Researcher: The site on this Roadblock/LAMTOR2 domain-containing protein from Candidatus Thorarchaeota poses a mixed chemical problem. A strand offers backbone hydrogen bonds and hydrophobic side chains, while acidic residues lie around it. How does a nanobody satisfy both?

The target sequence is MDATIDNEWRMLYANNPKIQAFAVLKDGEVIWVTENFHGLVDSASDLAEATTSMREKIEINSVAYKRVASSPETLIATADNNQGHLLMALVEGSIWVVAWATHDSIPELTVLDLSKTAVQLIHRL

The starting nanobody is QVQLQESGGGLVQAGGSLRLSCAASGSDDPIIRSGWYRQAPGKQRELVAAITSGGTTKYANSVKGRFTISRDNAANTVYLQMNSLKPEDTAVYYCNVRLLLPSGRVDKYWGQGTQVTVSS

In silico complex, binder last:
Amino acid sequence: MDATIDNEWRMLYANNPKIQAFAVLKDGEVIWVTENFHGLVDSASDLAEATTSMREKIEINSVAYKRVASSPETLIATADNNQGHLLMALVEGSIWVVAWATHDSIPELTVLDLSKTAVQLIHRL
Amino acid sequence: QVQLQESGGGLVQAGGSLRLSCAASGSDDPIIRSGWYRQAPGKQRELVAAITSGGTTKYANSVKGRFTISRDNAANTVYLQMNSLKPEDTAVYYCNVRLLLPSGRVDKYWGQGTQVTVSS
């Protein structure tokens, strides 16, 4: 499991280095996280709730992200003051991948890269 | 190998206090979240309190204002101070820790549990 996730993360970063942090949620809990993103553990339940609600704001490490777009399989939220983008993509069921990308990324394109990673993880977690 | 040693449980009269301790040993990996859960007979295990490495706390509504979670980073120990105890607090209390492994995996470990019994 963790070698599989690490390999997909490394490939995602190699393809899009503006994505700088990554995590996997399952059943509203963080099961895998890059060291630079471990603060996500504090927000995991709020993130899981955001996938099923019209929640407008998500807070991680005292940074507020405003929801910009969402679908049943994706979520994009953006922080003010060039503090980046929070991106989520559905793997399957209750399993989501979560990423953070730099403010100069294009979140609508970046979430597609994350979605490709999510597809590669189907039935592998 | 992570080992969790719980202590501080016992029998106490309603209105009394207990302090639970959970000492973690056997790993150099950082603990990113610690918590206390409880399970009464015939009930599901429920979260009582949690604290993260950044100091953020969370409490079950039934214990807010009465219980306080804290940690001693130097001793790798988490505490639960339980005041104004009620018979409904009777349960086995379990320590839980979450470690971040170098691989990125988040592992969960449970203590063996300590009995808290509150008499009326």

Modeller: The structures here are computed, so every effect on binding is a prediction and none is a measurement. Numbering runs sequentially along each chain, with no antibody scheme. The nanobody's CDR3 pairs its backbone with the target strand at I31 and V33, and places basic side chains by target D2 and E29. CDR1 and CDR2 meet the helical residues H38, V41 and D42.

Researcher: What happens with S53L+G104I+R105Y+K108Y in the nanobody?

Modeller: Predicted binding is greatly reduced, and the mutant has no reliable placement on the target. In the starting design, CDR3 residues R105 and K108 form salt bridges with target D2 and E29, G104 hydrogen-bonds backbone to backbone with V33, and S53 in CDR2 only grazes H38. The tyrosines remove both positive charges and isoleucine may crowd the strand, but these effects cannot be separated.

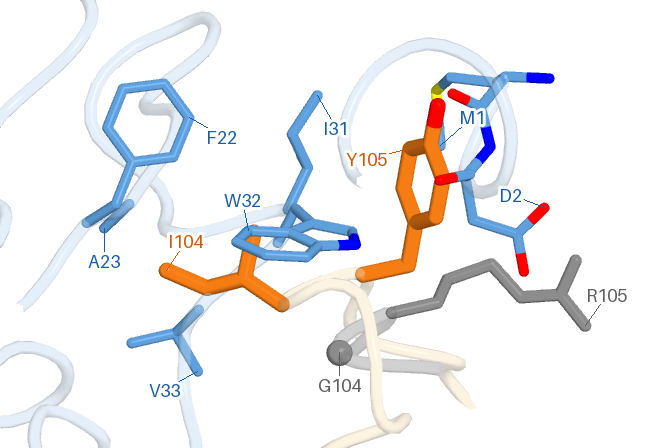
R105Y and G104I are shown on the earlier design's pose near target M1, D2, W32 and V33, with old side chains gray, new ones orange and target residues blue. Dashes in these pictures mark polar contacts in a single prediction; the text counts only contacts that most of the models share.

Researcher: And R105S on its own?

Modeller: It is predicted to be deleterious. The arginine lies against target M1 and D2 and pairs with the D2 carboxylate. Serine still hydrogen-bonds to D2, but gives up the packing and the charge pair. A short, neutral donor appears to be only a partial replacement for a long, positive side chain.

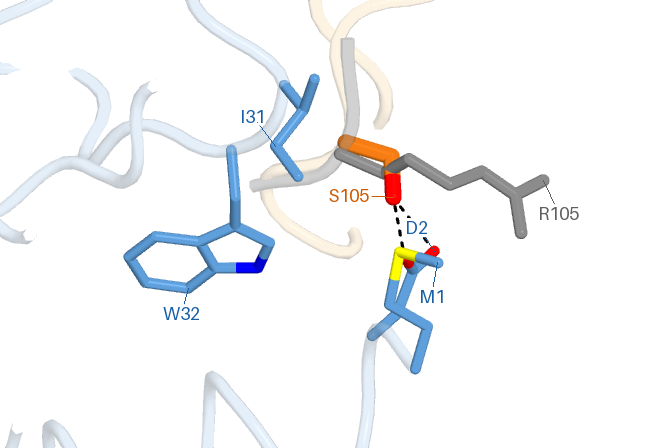
R105S is shown with target M1, D2, I31 and W32.

Researcher: How does S103G fare, in the same loop?

Modeller: The modelled interface deteriorates sharply, leaving no dependable pose. S103 nestles against target D2 and hydrogen-bonds to it, with a further backbone hydrogen bond to W32. Glycine removes the hydroxyl and makes the backbone more flexible, and either change could unsettle this part of CDR3.

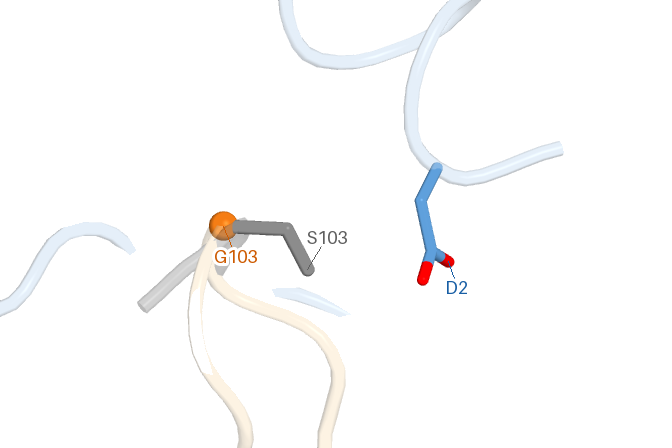
S103G is shown beside target D2.

Researcher: What about S53D in CDR2?

Modeller: That substitution is predicted to boost binding. Where serine only brushes target H38, aspartate rests against it and forms a hydrogen bond. A carboxylate is a good acceptor for a histidine ring NH, which probably explains the gain even on so acidic a target. This mutant becomes the working design.

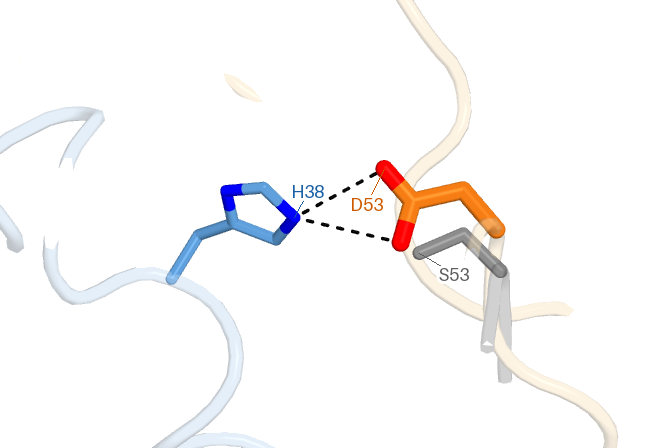
S53D is shown beside target H38.

Researcher: On that background, what does D53T+G104I+R105T+V106F do?

Modeller: It is predicted to bind far more weakly, with no trustworthy pose. It removes the aspartate that bonds to target H38 and the arginine that pairs with D2. It also enlarges G104 and V106, whose backbones pair with target V33 and I31. Lost polar contacts and crowding along the strand are both plausible causes.

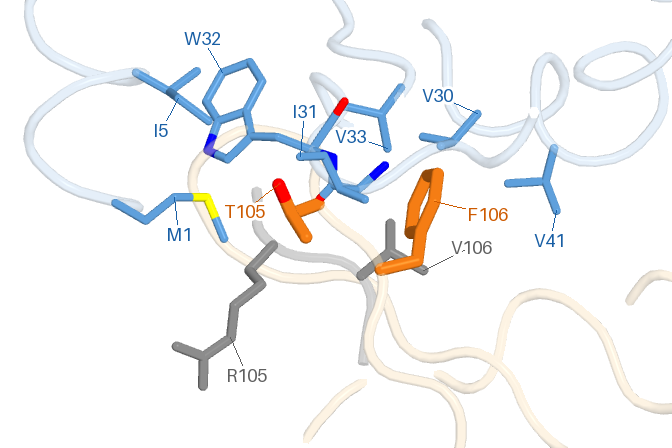
V106F and R105T are shown on the earlier design's pose near target M1, I5, V30, I31, W32, V33 and V41.

Researcher: What does V106W do alone?

Modeller: It is predicted to be strongly deleterious, and the nanobody finds no settled position. V106 sits against target V30 and I31 while its backbone bonds to I31. Valine is compact and favors strand geometry. The much larger indole probably cannot fit while the two backbones stay close enough to pair.

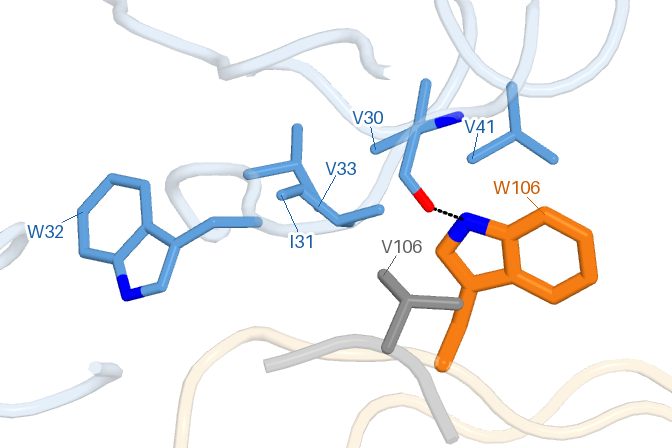
V106W is shown with target V30, I31, W32, V33 and V41.

Researcher: How about D28T in CDR1?

Modeller: Predicted binding is essentially unchanged. Neither aspartate nor threonine makes a lasting contact with the target here, so removing this charge seems to matter little. The working design keeps D28.

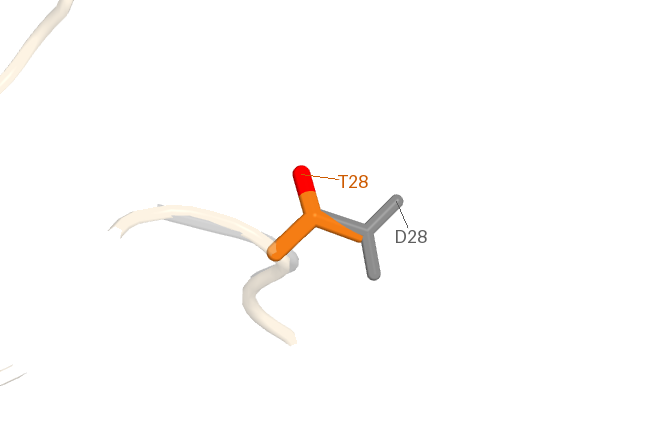
D28T is shown, with no target residue near enough to draw.

Researcher: What is the prediction for K58H+S103M+G104P+V106S?

Modeller: The modelled interface deteriorates severely, and no convincing pose emerges. In the working design, K58 in CDR2 hydrogen-bonds to the backbone of target D42, while S103, G104 and V106 run along the strand. Methionine lacks the hydroxyl for D2, serine offers little hydrophobic surface to V30 and I31, and proline restricts the backbone and has no amide hydrogen to donate. No one substitution can be singled out.

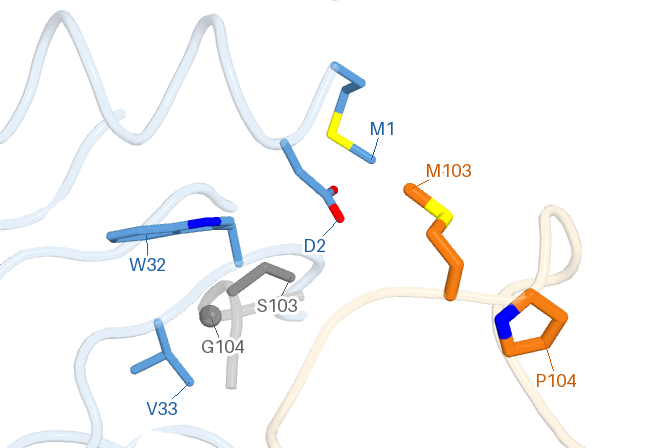
S103M and G104P are shown on the earlier design's pose near target M1, D2, W32 and V33.

Researcher: And I32G+R33G+L100E+R105Q?

Modeller: This mutant is predicted to diminish binding greatly and cannot be placed reliably. The glycines strip CDR1 of the side chains that cover target H38 and V41. L100, which lies against target E35, becomes an acid that may repel it, and glutamine cannot reproduce the R105 salt bridge to D2. Any of these could contribute.

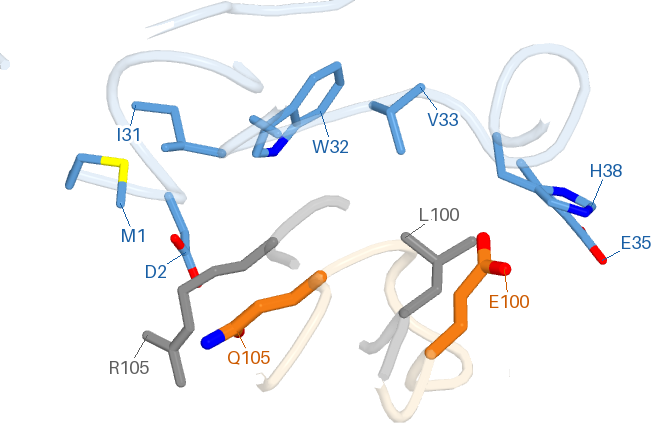
R105Q and L100E are shown on the earlier design's pose near target D2, W32, V33, E35 and H38.

Researcher: What does R98I do in CDR3?

Modeller: It is predicted to be neutral. Although R98 forms a salt bridge with target E29 in the starting design, it has only a glancing contact in the working design, and isoleucine makes no persistent one. Elsewhere, nanobody L100 gains packing against H38, V106 against W32 and K108 against E29, without a net benefit. The arginine appears dispensable, but the substitution is not adopted here.

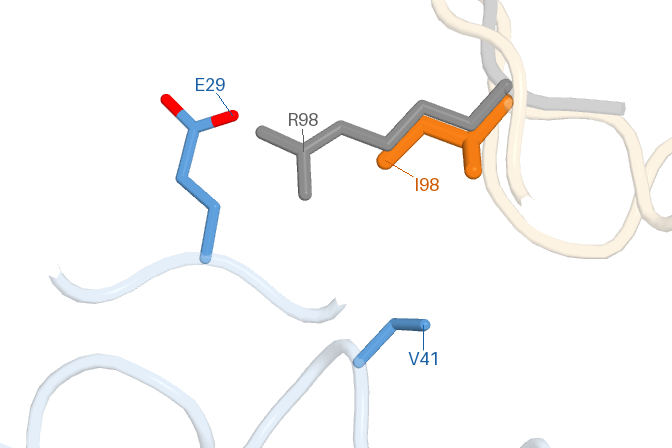
R98I is shown with target E29 and V41.

Researcher: What if it comes as part of T56N+T57K+R98I+L101A?

Modeller: Predicted binding is improved, and the working design takes all four substitutions. None of the new side chains touches the target consistently, and of the old ones, T56 and R98 only skim D42 and E29. The gains appear elsewhere: nanobody K58 forms a salt bridge with D42, R33 packs against D42, and L100 against H38. That suggests an indirect adjustment of the loops. R98I alone is neutral, and the others are not tested singly, so the credit stays with the group.

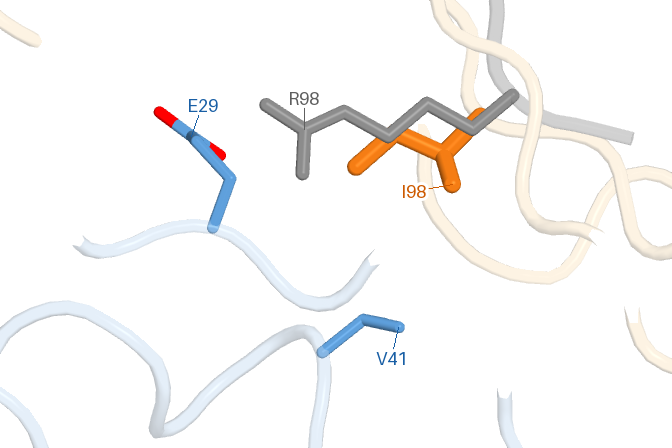
R98I, from the combined mutant, is shown with target E29 and V41.

Researcher: How does S103M behave by itself?

Modeller: It is predicted to bind much more weakly. Methionine keeps the backbone hydrogen bond to target W32, but lies against A3 and D6 and loses serine's contacts with D2. Nanobody L100 also loses its packing on H38. Taken with S103G, this suggests that the position needs a small hydrogen-bond donor for D2, which neither flexibility nor extra hydrophobic surface replaces.

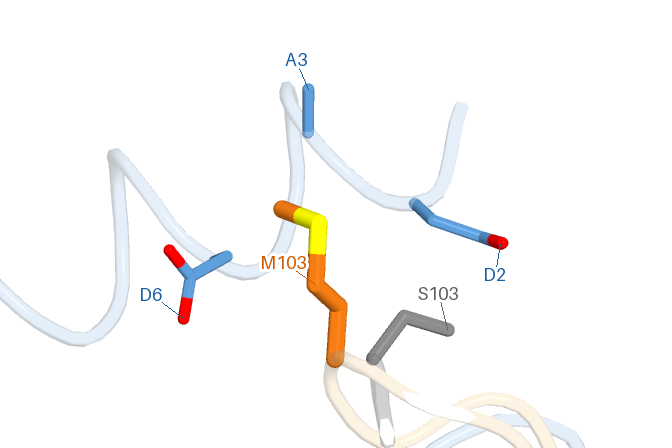
S103M is shown with target D2, A3 and D6.

Researcher: What about D107N, also in CDR3?

Modeller: It is predicted to be beneficial and joins the working design. Neither residue has a sustained contact with the target, so the contacts do not explain the result. Removing a negative charge from a loop that faces an acidic surface might help, but that is only an inference.

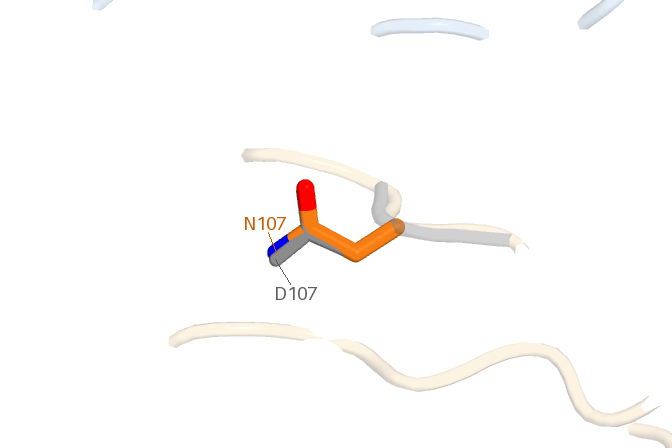
D107N is shown, with no target residue close enough to appear.

Researcher: What follows from I32T in CDR1?

Modeller: Predicted binding is sharply reduced, and no well-defined pose remains. Nanobody I32 covers target H38 and V41. Threonine has the same branching near the backbone, but is shorter and polar, so the size and hydrophobicity of isoleucine seem to be what this helical patch needs.

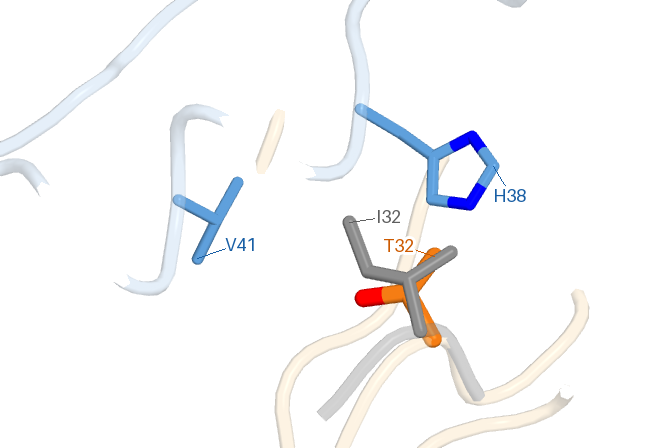
I32T is shown with target H38 and V41.

Researcher: And V106L?

Modeller: It is predicted to diminish binding severely, again without a dependable pose. In the current working design, V106 is surrounded by target V30, I31, W32, V33 and V41, and keeps its backbone bond to I31. Leucine is just as nonpolar, but longer and branched farther out. Together with V106W, this points to a snug space where shape matters as well as hydrophobicity.

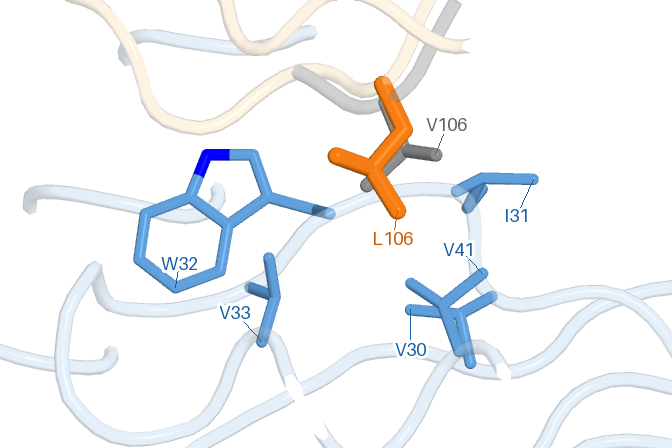
V106L is shown among target V30, I31, W32, V33 and V41.

Researcher: How does I32L+L100H+G104L+K108A compare?

Modeller: The modelled interface deteriorates markedly, and the mutant has no credible placement. It reshapes nanobody I32 over target H38 and V41, puts a polar ring where L100 meets E35 and H38, and removes the K108 salt bridge to E29. It also adds bulk where G104 pairs with V33. Every mutant that replaces this glycine fares badly, but each has other substitutions, so its own role is unproven.

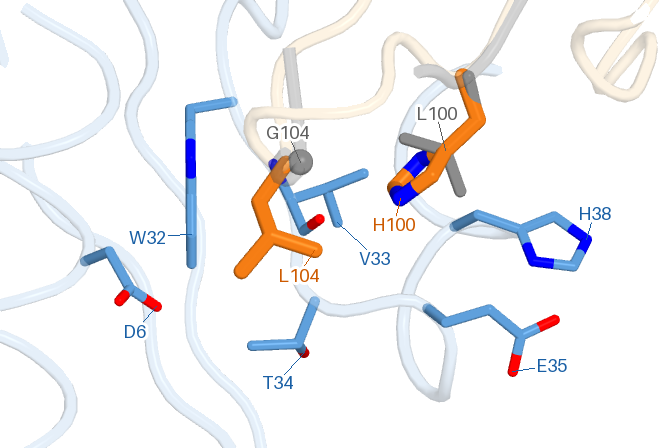
G104L and L100H are shown on the earlier design's pose near target D6, W32, V33, T34, E35 and H38.

Researcher: What about G104L+R105K+V106G+K108R?

Modeller: It is predicted to be highly deleterious, with no reliable pose. Exchanging lysine and arginine preserves the positive charges that serve target D2 and E29, so charge alone is evidently insufficient. Glycine empties the hydrophobic space that V106 fills, and leucine may obstruct the pairing with V33. Those are plausible causes, though the altered reach of the basic side chains could matter too.

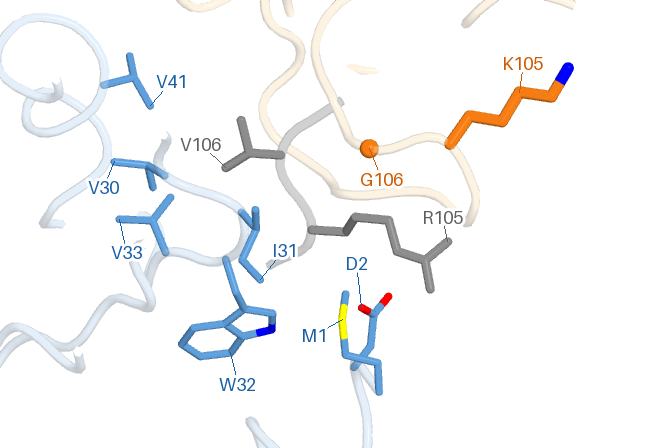
V106G and R105K are shown on the earlier design's pose near target D2, V30, I31, W32, V33 and V41.

Researcher: What does T52D do in CDR2?

Modeller: It is predicted to bind more weakly. Threonine rests against target D42, and aspartate brings a second negative charge close to it. Nanobody K58 also loses its salt bridge, packing and backbone hydrogen bond with D42. Repulsion is the likely reason. Aspartate at neighboring position 53 meets a histidine, which shows how much the immediate partner matters. T52 stays.

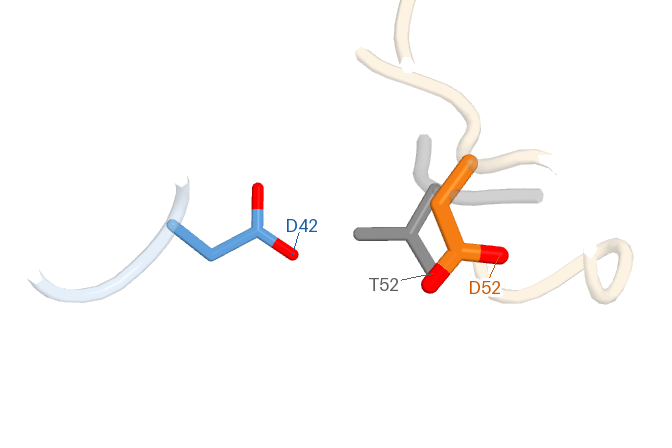
T52D is shown beside target D42.

Researcher: Which design comes out best overall?

Modeller: The one carrying S53D+T56N+T57K+R98I+L101A+D107N. It is predicted to bind far more tightly than the starting nanobody, although confidence in its modelled interface is only moderate.

Its sequence is QVQLQESGGGLVQAGGSLRLSCAASGSDDPIIRSGWYRQAPGKQRELVAAITDGGNKKYANSVKGRFTISRDNAANTVYLQMNSLKPEDTAVYYCNVILLAPSGRVNKYWGQGTQVTVSS

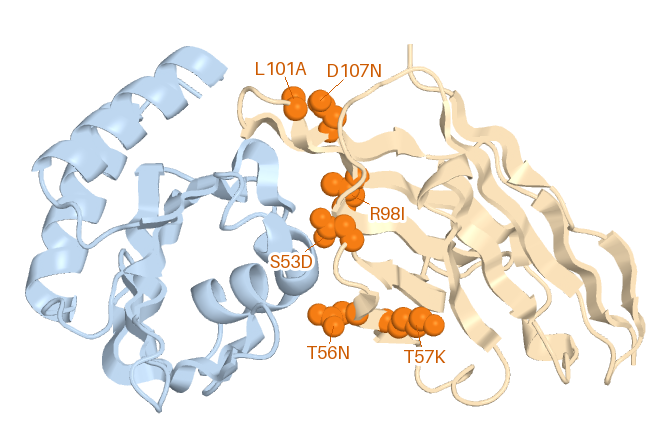
The whole final complex is shown with the target pale blue, the nanobody pale orange and the side chains that differ from the start as orange spheres.

Researcher: So what does this target want from a binder?

Modeller: The predictions favor a CDR3 that pairs closely with the target strand at I31 and V33, with a compact valine at 106. Target D2 is best served by a small hydroxyl at nanobody position 103 and a long, positive arginine at 105. G104, L100 against E35 and H38, and K108 paired with E29 are sensible to keep, though none is tested alone.

On the helical side, the predictions favor hydrophobic I32 over target H38 and V41, and aspartate at 53 to hydrogen-bond with H38. Target D42 is met by neutral T52 and by salt bridges from R33 and K58. Away from direct contact, asparagine is preferred to aspartate at 107. The changes to avoid are extra bulk at 106, loss of the hydroxyl at 103 or the charge at 105, a smaller polar residue at 32, and an acid beside D42.